The target is a helix-turn-helix protein from Alicyclobacillus.

Target sequence: MKLSLNVPVVKQFMQKKGWNERDLARHMGISYTTVYRAMRGQRGVGGLFVKKLMCVVGGDLALDDVVIDVTLLPGGNEIQDKG

Starting nanobody, numbered sequentially rather than by an antibody scheme: QVQLQESGGGLVQAGGSLRLSCAVSGITVSSASMYWYRQAPGKQRELVAIIFKNGNIMYADSAKGRFTISRDNTKNTVYLQMDNLKPEDTAVYYCNAIRNFREYWGQGTQVTVSS

Predicted complex (target, then binder):
Amino acid sequence: MKLSLNVPVVKQFMQKKGWNERDLARHMGISYTTVYRAMRGQRGVGGLFVKKLMCVVGGDLALDDVVIDVTLLPGGNEIQDKG
Amino acid sequence: QVQLQESGGGLVQAGGSLRLSCAVSGITVSSASMYWYRQAPGKQRELVAIIFKNGNIMYADSAKGRFTISRDNTKNTVYLQMDNLKPEDTAVYYCNAIRNFREYWGQGTQVTVSS
Repeated sequence: MKLSLNVPVVKQFMQKKGWNERDLARHMGISYTTVYRAMRGQRGVGGLFVKKLMCVVGGDLALDDVVIDVTLLPGGNEIQDKG
Repeated sequence: QVQLQESGGGLVQAGGSLRLSCAVSGITVSSASMYWYRQAPGKQRELVAIIFKNGNIMYADSAKGRFTISRDNTKNTVYLQMDNLKPEDTAVYYCNAIRNFREYWGQGTQVTVSS
């Protein structure tokens, strides 16, 4: 399982707090560069990143609201063969 | 197979209202977080509204006070009520679901708001 951020949801949370990406990094206790890359989908996110993010978002968001398993195909009505 | 099918789009005058529907099959809407996105020509897709599994709701600033997301668990359907529509709301509106870390998308429904 490879996880990436659900960036629109994380952005909405940040907007509610009045935070930029540097603020998010500060509250998570990680480097700005790590947040920068995760928010742009430039790499997946690891367990420590996810744990720190969940501590910051608290009870407002569930784990599967903030991350997506990128090894799974998009669902719903697709133009490609779906079975 | 999970399917999301939007409907209810169309042409409407500024100040008017539309209700979008997202009929879901293959998963239960109450077990998923359900999202509305929109994408105007030449612009990036943007979040409009979320109804989370636990019933909590979030709106983008552009939607607050004008749009209402809801779900009907007996019909397995999610709605977006859009009031006081403006030309800048013109876009393709997409239903999106996240369940067990999987993401599902509908085909979209066109909303056009004339001035």

All structures and binding outcomes here are computed predictions, not measurements.

The binder's Ser33, in CDR1, hydrogen-bonds to target Asp65. With threonine in place of Ser33, how would predicted affinity compare with that of the starting design?

Prediction: Lower, so the starting sequence remains the working design. The candidate cannot be placed reliably on the target, which leaves no contacts to explain the loss.

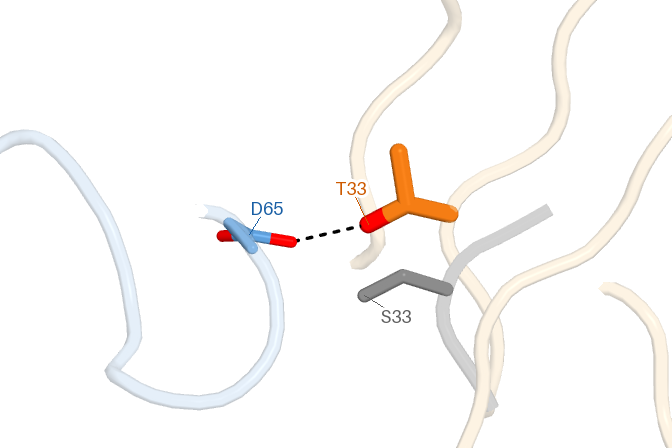
Threonine in place of Ser33 near target Asp65, with the old side chain gray, the new one orange and the target blue. These views use one predicted model apiece and draw its polar contacts as dashes; a bond that most other predictions lack is treated as absent in the text.

Binder Phe52, in CDR2, rests against target Leu61 and Asp65, while Arg102, in CDR3, meets target Leu72. Would leucine in place of Phe52 and asparagine in place of Arg102 give a firmer modelled hold?

Prediction: No, a looser one. No dependable binding arrangement emerges, and neither mutation can be blamed alone.

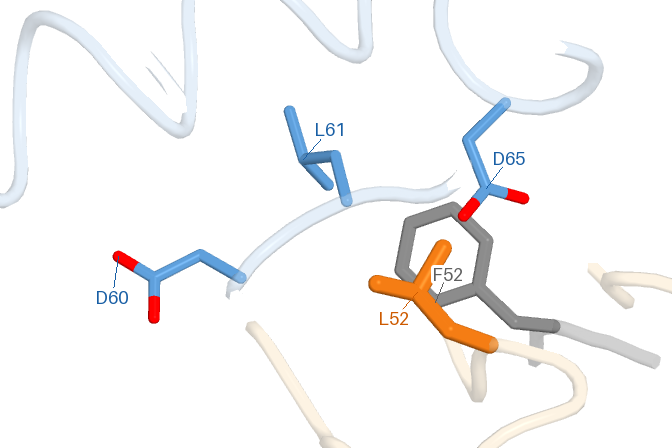
Leucine in place of Phe52, beside target Asp60, Leu61 and Asp65.

Is a candidate with only valine in place of Phe52, the ring against target Leu61 and Asp65, predicted to bind worse than the working design?

Prediction: No, far better, and it becomes the working design. Val52 keeps the contact with target Leu61 but leaves Asp65. Binder Tyr35 switches its hydrogen bond from target Asn6 to Asp65, and binder Leu47 and Ile50 gain contact with target Val9. The smaller side chain probably lets its neighbors settle closer and frees the aspartate for a polar partner.

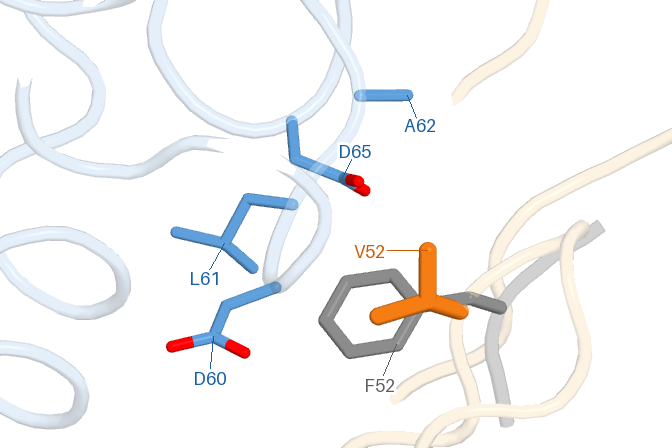
Valine in place of Phe52, beside target Asp60, Leu61, Ala62 and Asp65.

Binder Ile50, in CDR2, lies against target Val9 and Gln12. Binder Arg102 touches target Leu72 and hydrogen-bonds to the backbone of Leu73. Imagine valine in place of Ile50 and tyrosine in place of Arg102. How would computed affinity compare?

Prediction: Much lower. The modelled complex is too uncertain to show new contacts or which mutation does the harm.

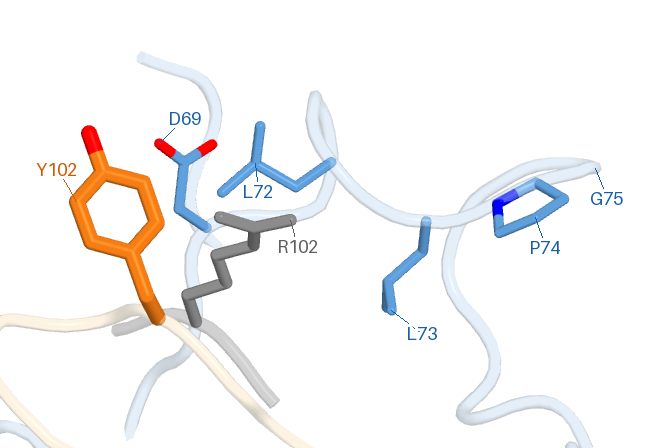
Tyrosine in place of Arg102, near target Asp69, Leu72 and Leu73.

Binder Val52 touches target Leu61, and Tyr104, in CDR3, lies along target Gly75 and Gly76. Would phenylalanine in place of Val52 and tryptophan in place of Tyr104 tighten the predicted grip?

Prediction: No, it loosens greatly. Trp104 contacts and hydrogen-bonds to target Glu78, while Phe52 meets target Val9, Leu61 and Asp65. The binder shifts, and its Leu47 and Ile50 lose target Val9, with Ile50 also leaving Gln12. The restored ring may prop this patch apart, although Trp104 could contribute.

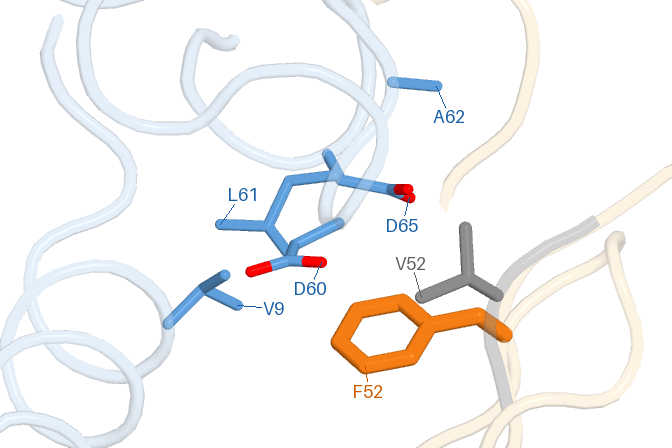
Phenylalanine in place of Val52, beside target Val9, Leu61 and Asp65.

Binder Arg102 reaches target Leu72 and the backbone of Leu73. Is a candidate with serine in place of Arg102 expected to bind worse?

Prediction: Yes, it is worse. Ser102 only grazes target Leu72, and the hydrogen bond is gone. Serine is probably too short to offer much contact here.

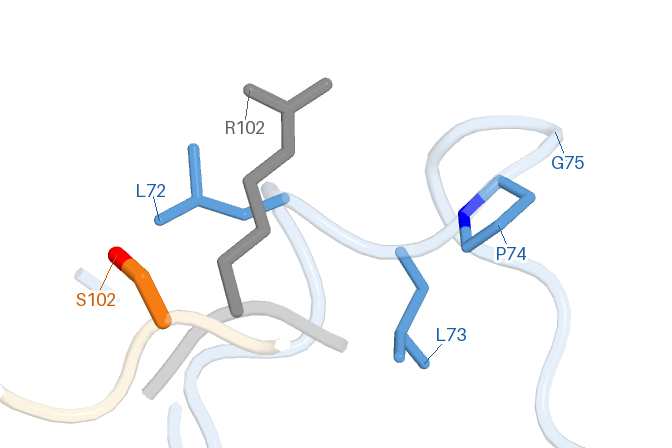
Serine in place of Arg102, near target Leu72, Leu73, Pro74 and Gly75.

In CDR3, binder Glu103 touches target Ile68 and shares a backbone hydrogen bond with Gly75, while binder Tyr104 covers target Gly75 and Gly76. With glutamine in place of Glu103 and valine in place of Tyr104, how would predicted affinity compare?

Prediction: Higher, and both mutations join the working design. Gln103 keeps target Ile68, while Val104 has no lasting contact. The binder shifts: its Met58 gains target Asp60, its Ile98 loosens from target Asp64 and Ile68, and its Asn100 loses a backbone hydrogen bond to Asp64. Removing a negative charge near an acidic target surface may help, but the mutations are not tested separately.

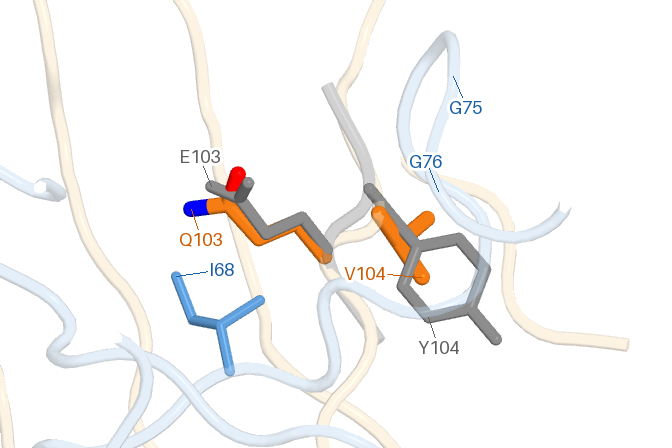
Glutamine in place of Glu103 and valine in place of Tyr104, with target Ile68, Gly75 and Gly76.

Binder Tyr59, in CDR2, brushes target Gln12 and Gln15. In CDR3, Phe101 sits against target Leu63, Asp64 and Val67 and pairs backbones with Asp69, while binder Gln103 meets target Ile68. Would threonine in place of Tyr59, tyrosine in place of Phe101 and methionine in place of Gln103 make the modelled hold firmer?

Prediction: No, about as firm, and none is kept. Thr59 skims target Gln12, and Met103 retains target Ile68. Tyr101 trades target Leu63 for Met1 and Ile68, keeping its other contacts. The mutations may each be tolerated, or their effects may cancel.

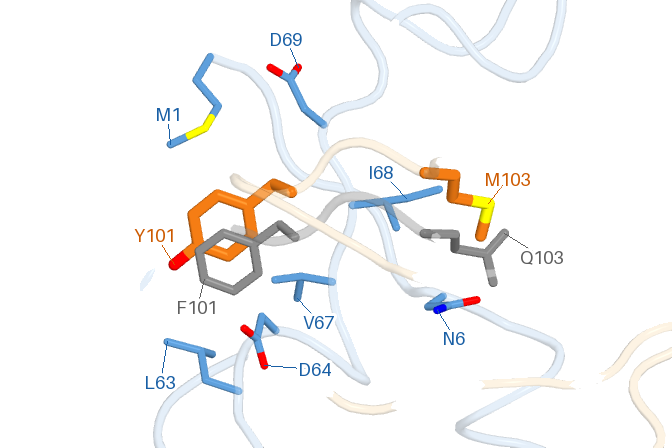
Tyrosine in place of Phe101 and methionine in place of Gln103, near target Met1, Asp64, Val67, Ile68 and Asp69.

Binder Ser31, in CDR1, has no persistent contact with the target. Is predicted binding worse with threonine in place of Ser31?

Prediction: No, it is equivalent, and the working design stands. Thr31 also finds no steady partner, which likely explains why the extra methyl group matters little.

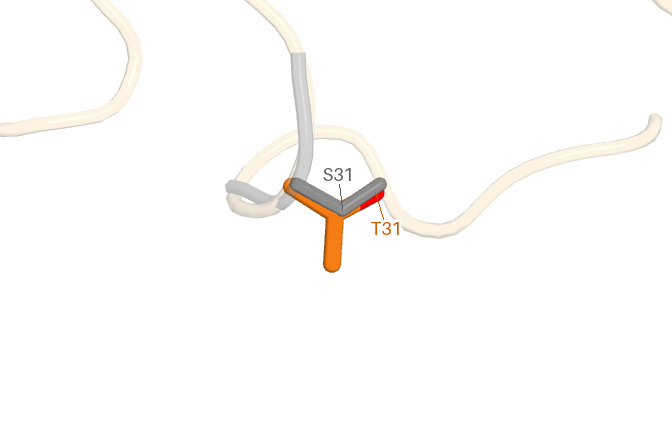
Threonine in place of Ser31, with no target residue near enough to draw.

Binder Ile50 contacts target Val9 and Gln12, whereas binder Tyr59 only skims target Gln12 and Gln15. Imagine valine in place of Ile50 and tryptophan in place of Tyr59. What happens to computed affinity?

Prediction: It falls sharply. Trp59 makes a backbone hydrogen bond to target Gln12, but Val50 loses target Val9 and scarcely reaches Gln12. Binder Met58 also leaves target Asp60. Both candidates carrying Val50 fare badly, suggesting that isoleucine's extra carbon matters, though neither isolates it.

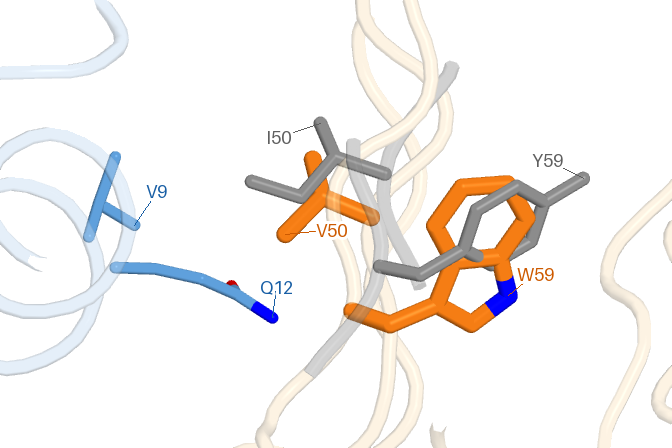
Valine in place of Ile50 and tryptophan in place of Tyr59, with target Val9 and Gln12.

Binder Ser33 still hydrogen-bonds to target Asp65. In the present working design, would threonine in place of Ser33 give a firmer predicted hold?

Prediction: No, a much weaker one. Thr33 keeps the bond, and binder Asn100 gains a backbone hydrogen bond to target Asp64. However, binder Tyr37, Met58 and Gln103 lose target Pro8, Asp60 and Ile68, respectively. Accommodating the added methyl group may disturb the wider fit.

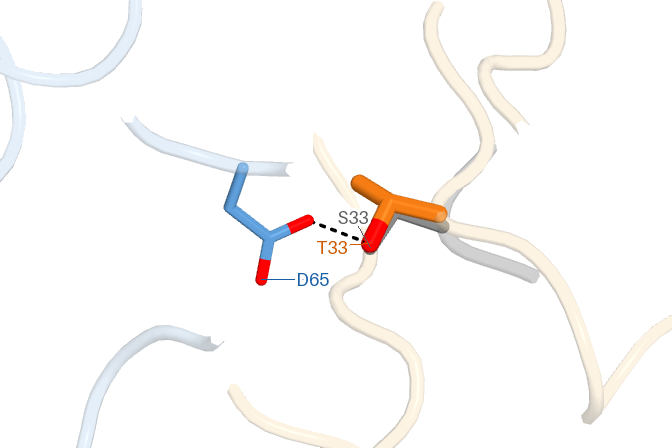
Threonine in place of Ser33 near target Asp65, with the earlier binder overlaid on the new pose.

Binder Val52 touches target Leu61, and neighboring Lys53 forms a salt bridge with target Asp64. Binder Phe101 engages target Leu63, Asp64, Val67 and the Asp69 backbone. Is modelled binding worse with phenylalanine in place of Val52, arginine in place of Lys53 and leucine in place of Phe101?

Prediction: Yes, far worse. Arg53 bridges target Asp64 and Asp65, and Leu101 keeps the backbone pairing but loses target Val67. Phe52 meets target Val9, Leu61 and Asp65 as the binder shifts. Binder Tyr35 returns from target Asp65 to Asn6, and binder Leu47 and Ile50 lose target Val9. This reverses the gains seen with valine, pointing to Phe52 without clearing the other mutations.

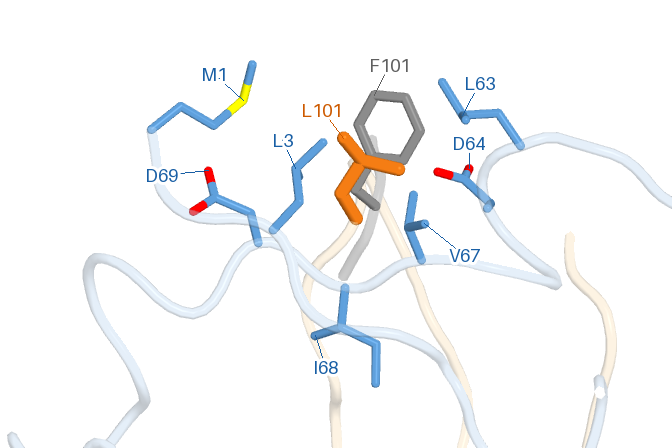
Leucine in place of Phe101, near target Leu63, Asp64, Val67 and Asp69.

Suppose the only mutation is isoleucine in place of Val52, which rests on target Leu61. How would predicted affinity compare?

Prediction: Much lower. Ile52 touches target Asp65 as well as Leu61, as phenylalanine does, and binder Met58 loses target Asp60. Even one extra carbon seems to crowd the aspartate.

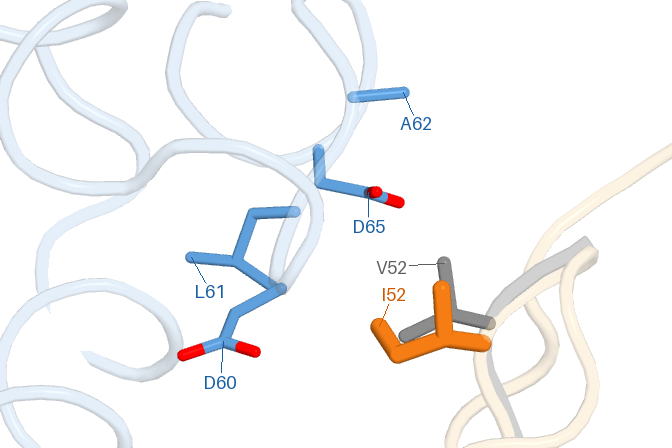
Isoleucine in place of Val52, beside target Asp60, Leu61, Ala62 and Asp65.

Binder Ser33 hydrogen-bonds to target Asp65. In CDR3, Ile98 grazes target Asn6, Asp64, Asp65 and Ile68, and Phe101 engages target Leu63, Asp64, Val67 and Asp69. Would asparagine in place of Ser33, leucine in place of Ile98 and leucine in place of Phe101 strengthen the computed hold?

Prediction: No, it weakens greatly. Without a trustworthy model of this complex, contacts cannot explain the loss or assign it to one mutation.

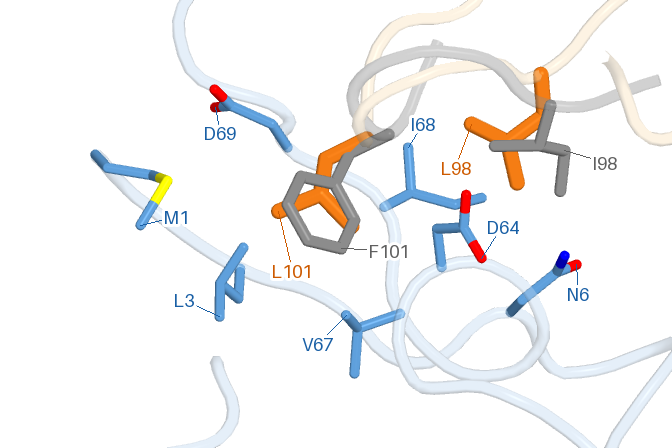
Leucine in place of both Phe101 and Ile98, near target Asn6, Asp64, Val67, Ile68 and Asp69.

Binder Tyr35, in CDR1, leans on target Val9 and hydrogen-bonds to Asp65. Is a candidate with asparagine in place of Tyr35 expected to bind worse?

Prediction: Yes, much worse. Asn35 makes no stable contact, and binder Leu47, Val52 and Met58 lose target Val9, Leu61 and Asp60, respectively. New contacts elsewhere with target Gln15, Asp64 and Asp65 do not compensate. Asparagine probably lacks the reach and ring surface to do either of tyrosine's jobs.

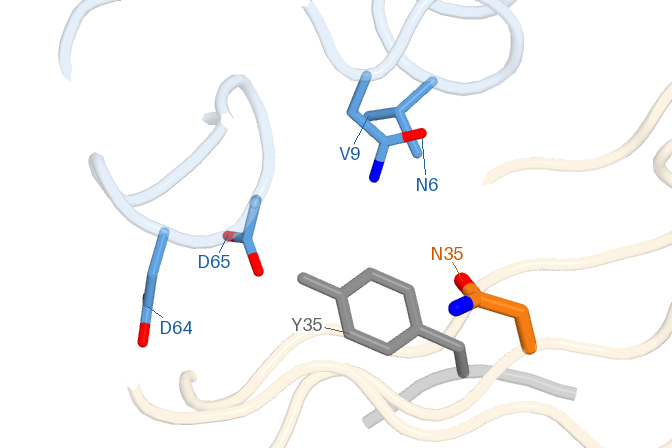
Asparagine in place of Tyr35, with target Asn6, Val9, Asp64 and Asp65.

Binder Arg102 now simply rests against target Leu72. With isoleucine in place of Arg102, how would modelled affinity compare?

Prediction: Roughly unchanged, so arginine stays. Ile102 contacts target Asp69 instead, and binder Asp61 gains target Gln15. A positive charge here appears dispensable if other contacts make up for it.

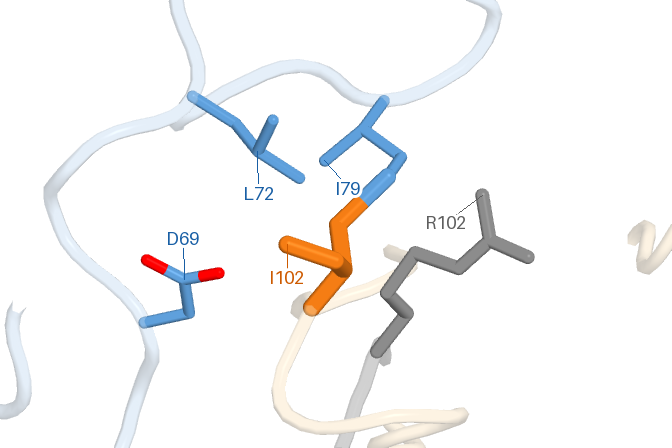
Isoleucine in place of Arg102, with target Asp69, Leu72 and Ile79.

Binder Thr28 and Ser31, in CDR1, lack steady target contacts, while Phe101 meets target Leu63, Asp64, Val67 and the Asp69 backbone. Would serine in place of Thr28, threonine in place of Ser31 and tyrosine in place of Phe101 give a firmer predicted grip?

Prediction: Yes, and all three enter the working design. Tyr101 keeps the backbone bond and lies against target Met1, Asp64, Val67, Ile68 and Asp69, though binder Met58 loses target Asp60. Tyrosine's broader contact is a plausible cause, but it also appears in an earlier candidate that makes no gain, so the credit remains uncertain.

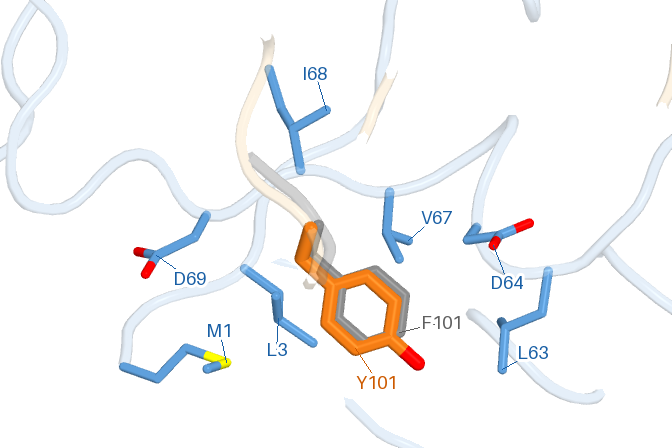
Tyrosine in place of Phe101, near target Met1, Leu63, Asp64, Val67, Ile68 and Asp69.

Binder Asn54, in CDR2, hydrogen-bonds to the backbone of target Gly59, and binder Ile98 lightly touches target Asn6, Asp64 and Ile68. Is computed binding worse with tyrosine in place of Asn54 and leucine in place of Ile98?

Prediction: Yes, it is worse, and neither is kept. Tyr54 exchanges the hydrogen bond for contact with target Ala62, while Leu98 still only brushes the target. The lost bond may be the cost, though the mutations are not separated.

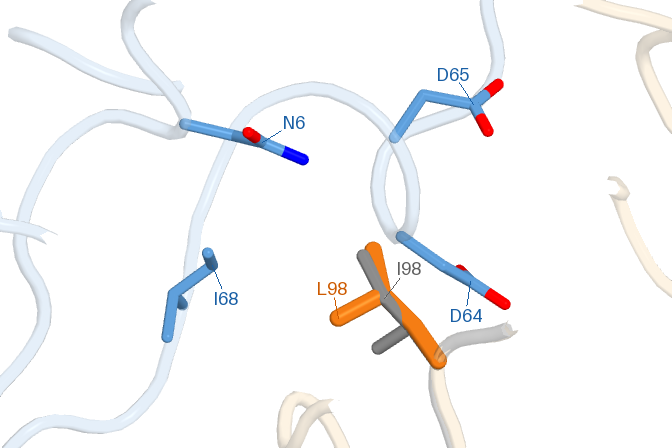
Leucine in place of Ile98, with target Asn6, Asp64, Asp65 and Ile68.

The best design overall carries Ser28, Thr31, Val52, Tyr101, Gln103 and Val104. Its interface is modelled with confidence, and it is predicted to bind far better than the start.

Final sequence: QVQLQESGGGLVQAGGSLRLSCAVSGISVSTASMYWYRQAPGKQRELVAIIVKNGNIMYADSAKGRFTISRDNTKNTVYLQMDNLKPEDTAVYYCNAIRNYRQVWGQGTQVTVSS

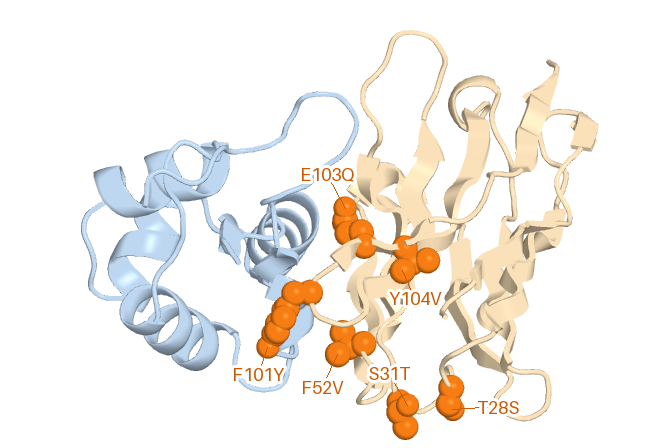
The final complex, with the target pale blue, the binder pale orange and side chains that differ from the start as orange spheres.

Against this target, the predictions favor a small hydrophobic valine at binder position 52, touching target Leu61 and leaving Asp65 to the hydroxyl groups of binder Ser33 and Tyr35. Single mutations support all three choices. Nearby, binder Tyr37, Leu47 and Ile50 supply hydrophobic surface for the target helix bearing Pro8, Val9 and Gln12. The favored design also keeps a positive Lys53 opposite target Asp64 and a polar Asn54 at the backbone of target Gly59.

In CDR3, the predictions favor an aromatic residue at 101, with its backbone paired to target Asp69, and the uncharged combination of Gln103 and Val104. Position 102 accepts arginine or isoleucine. They argue against enlarging binder Val52 or Ser33, shortening Tyr35, or cutting Arg102 back to serine, and less conclusively against trimming Ile50 or replacing Asn54.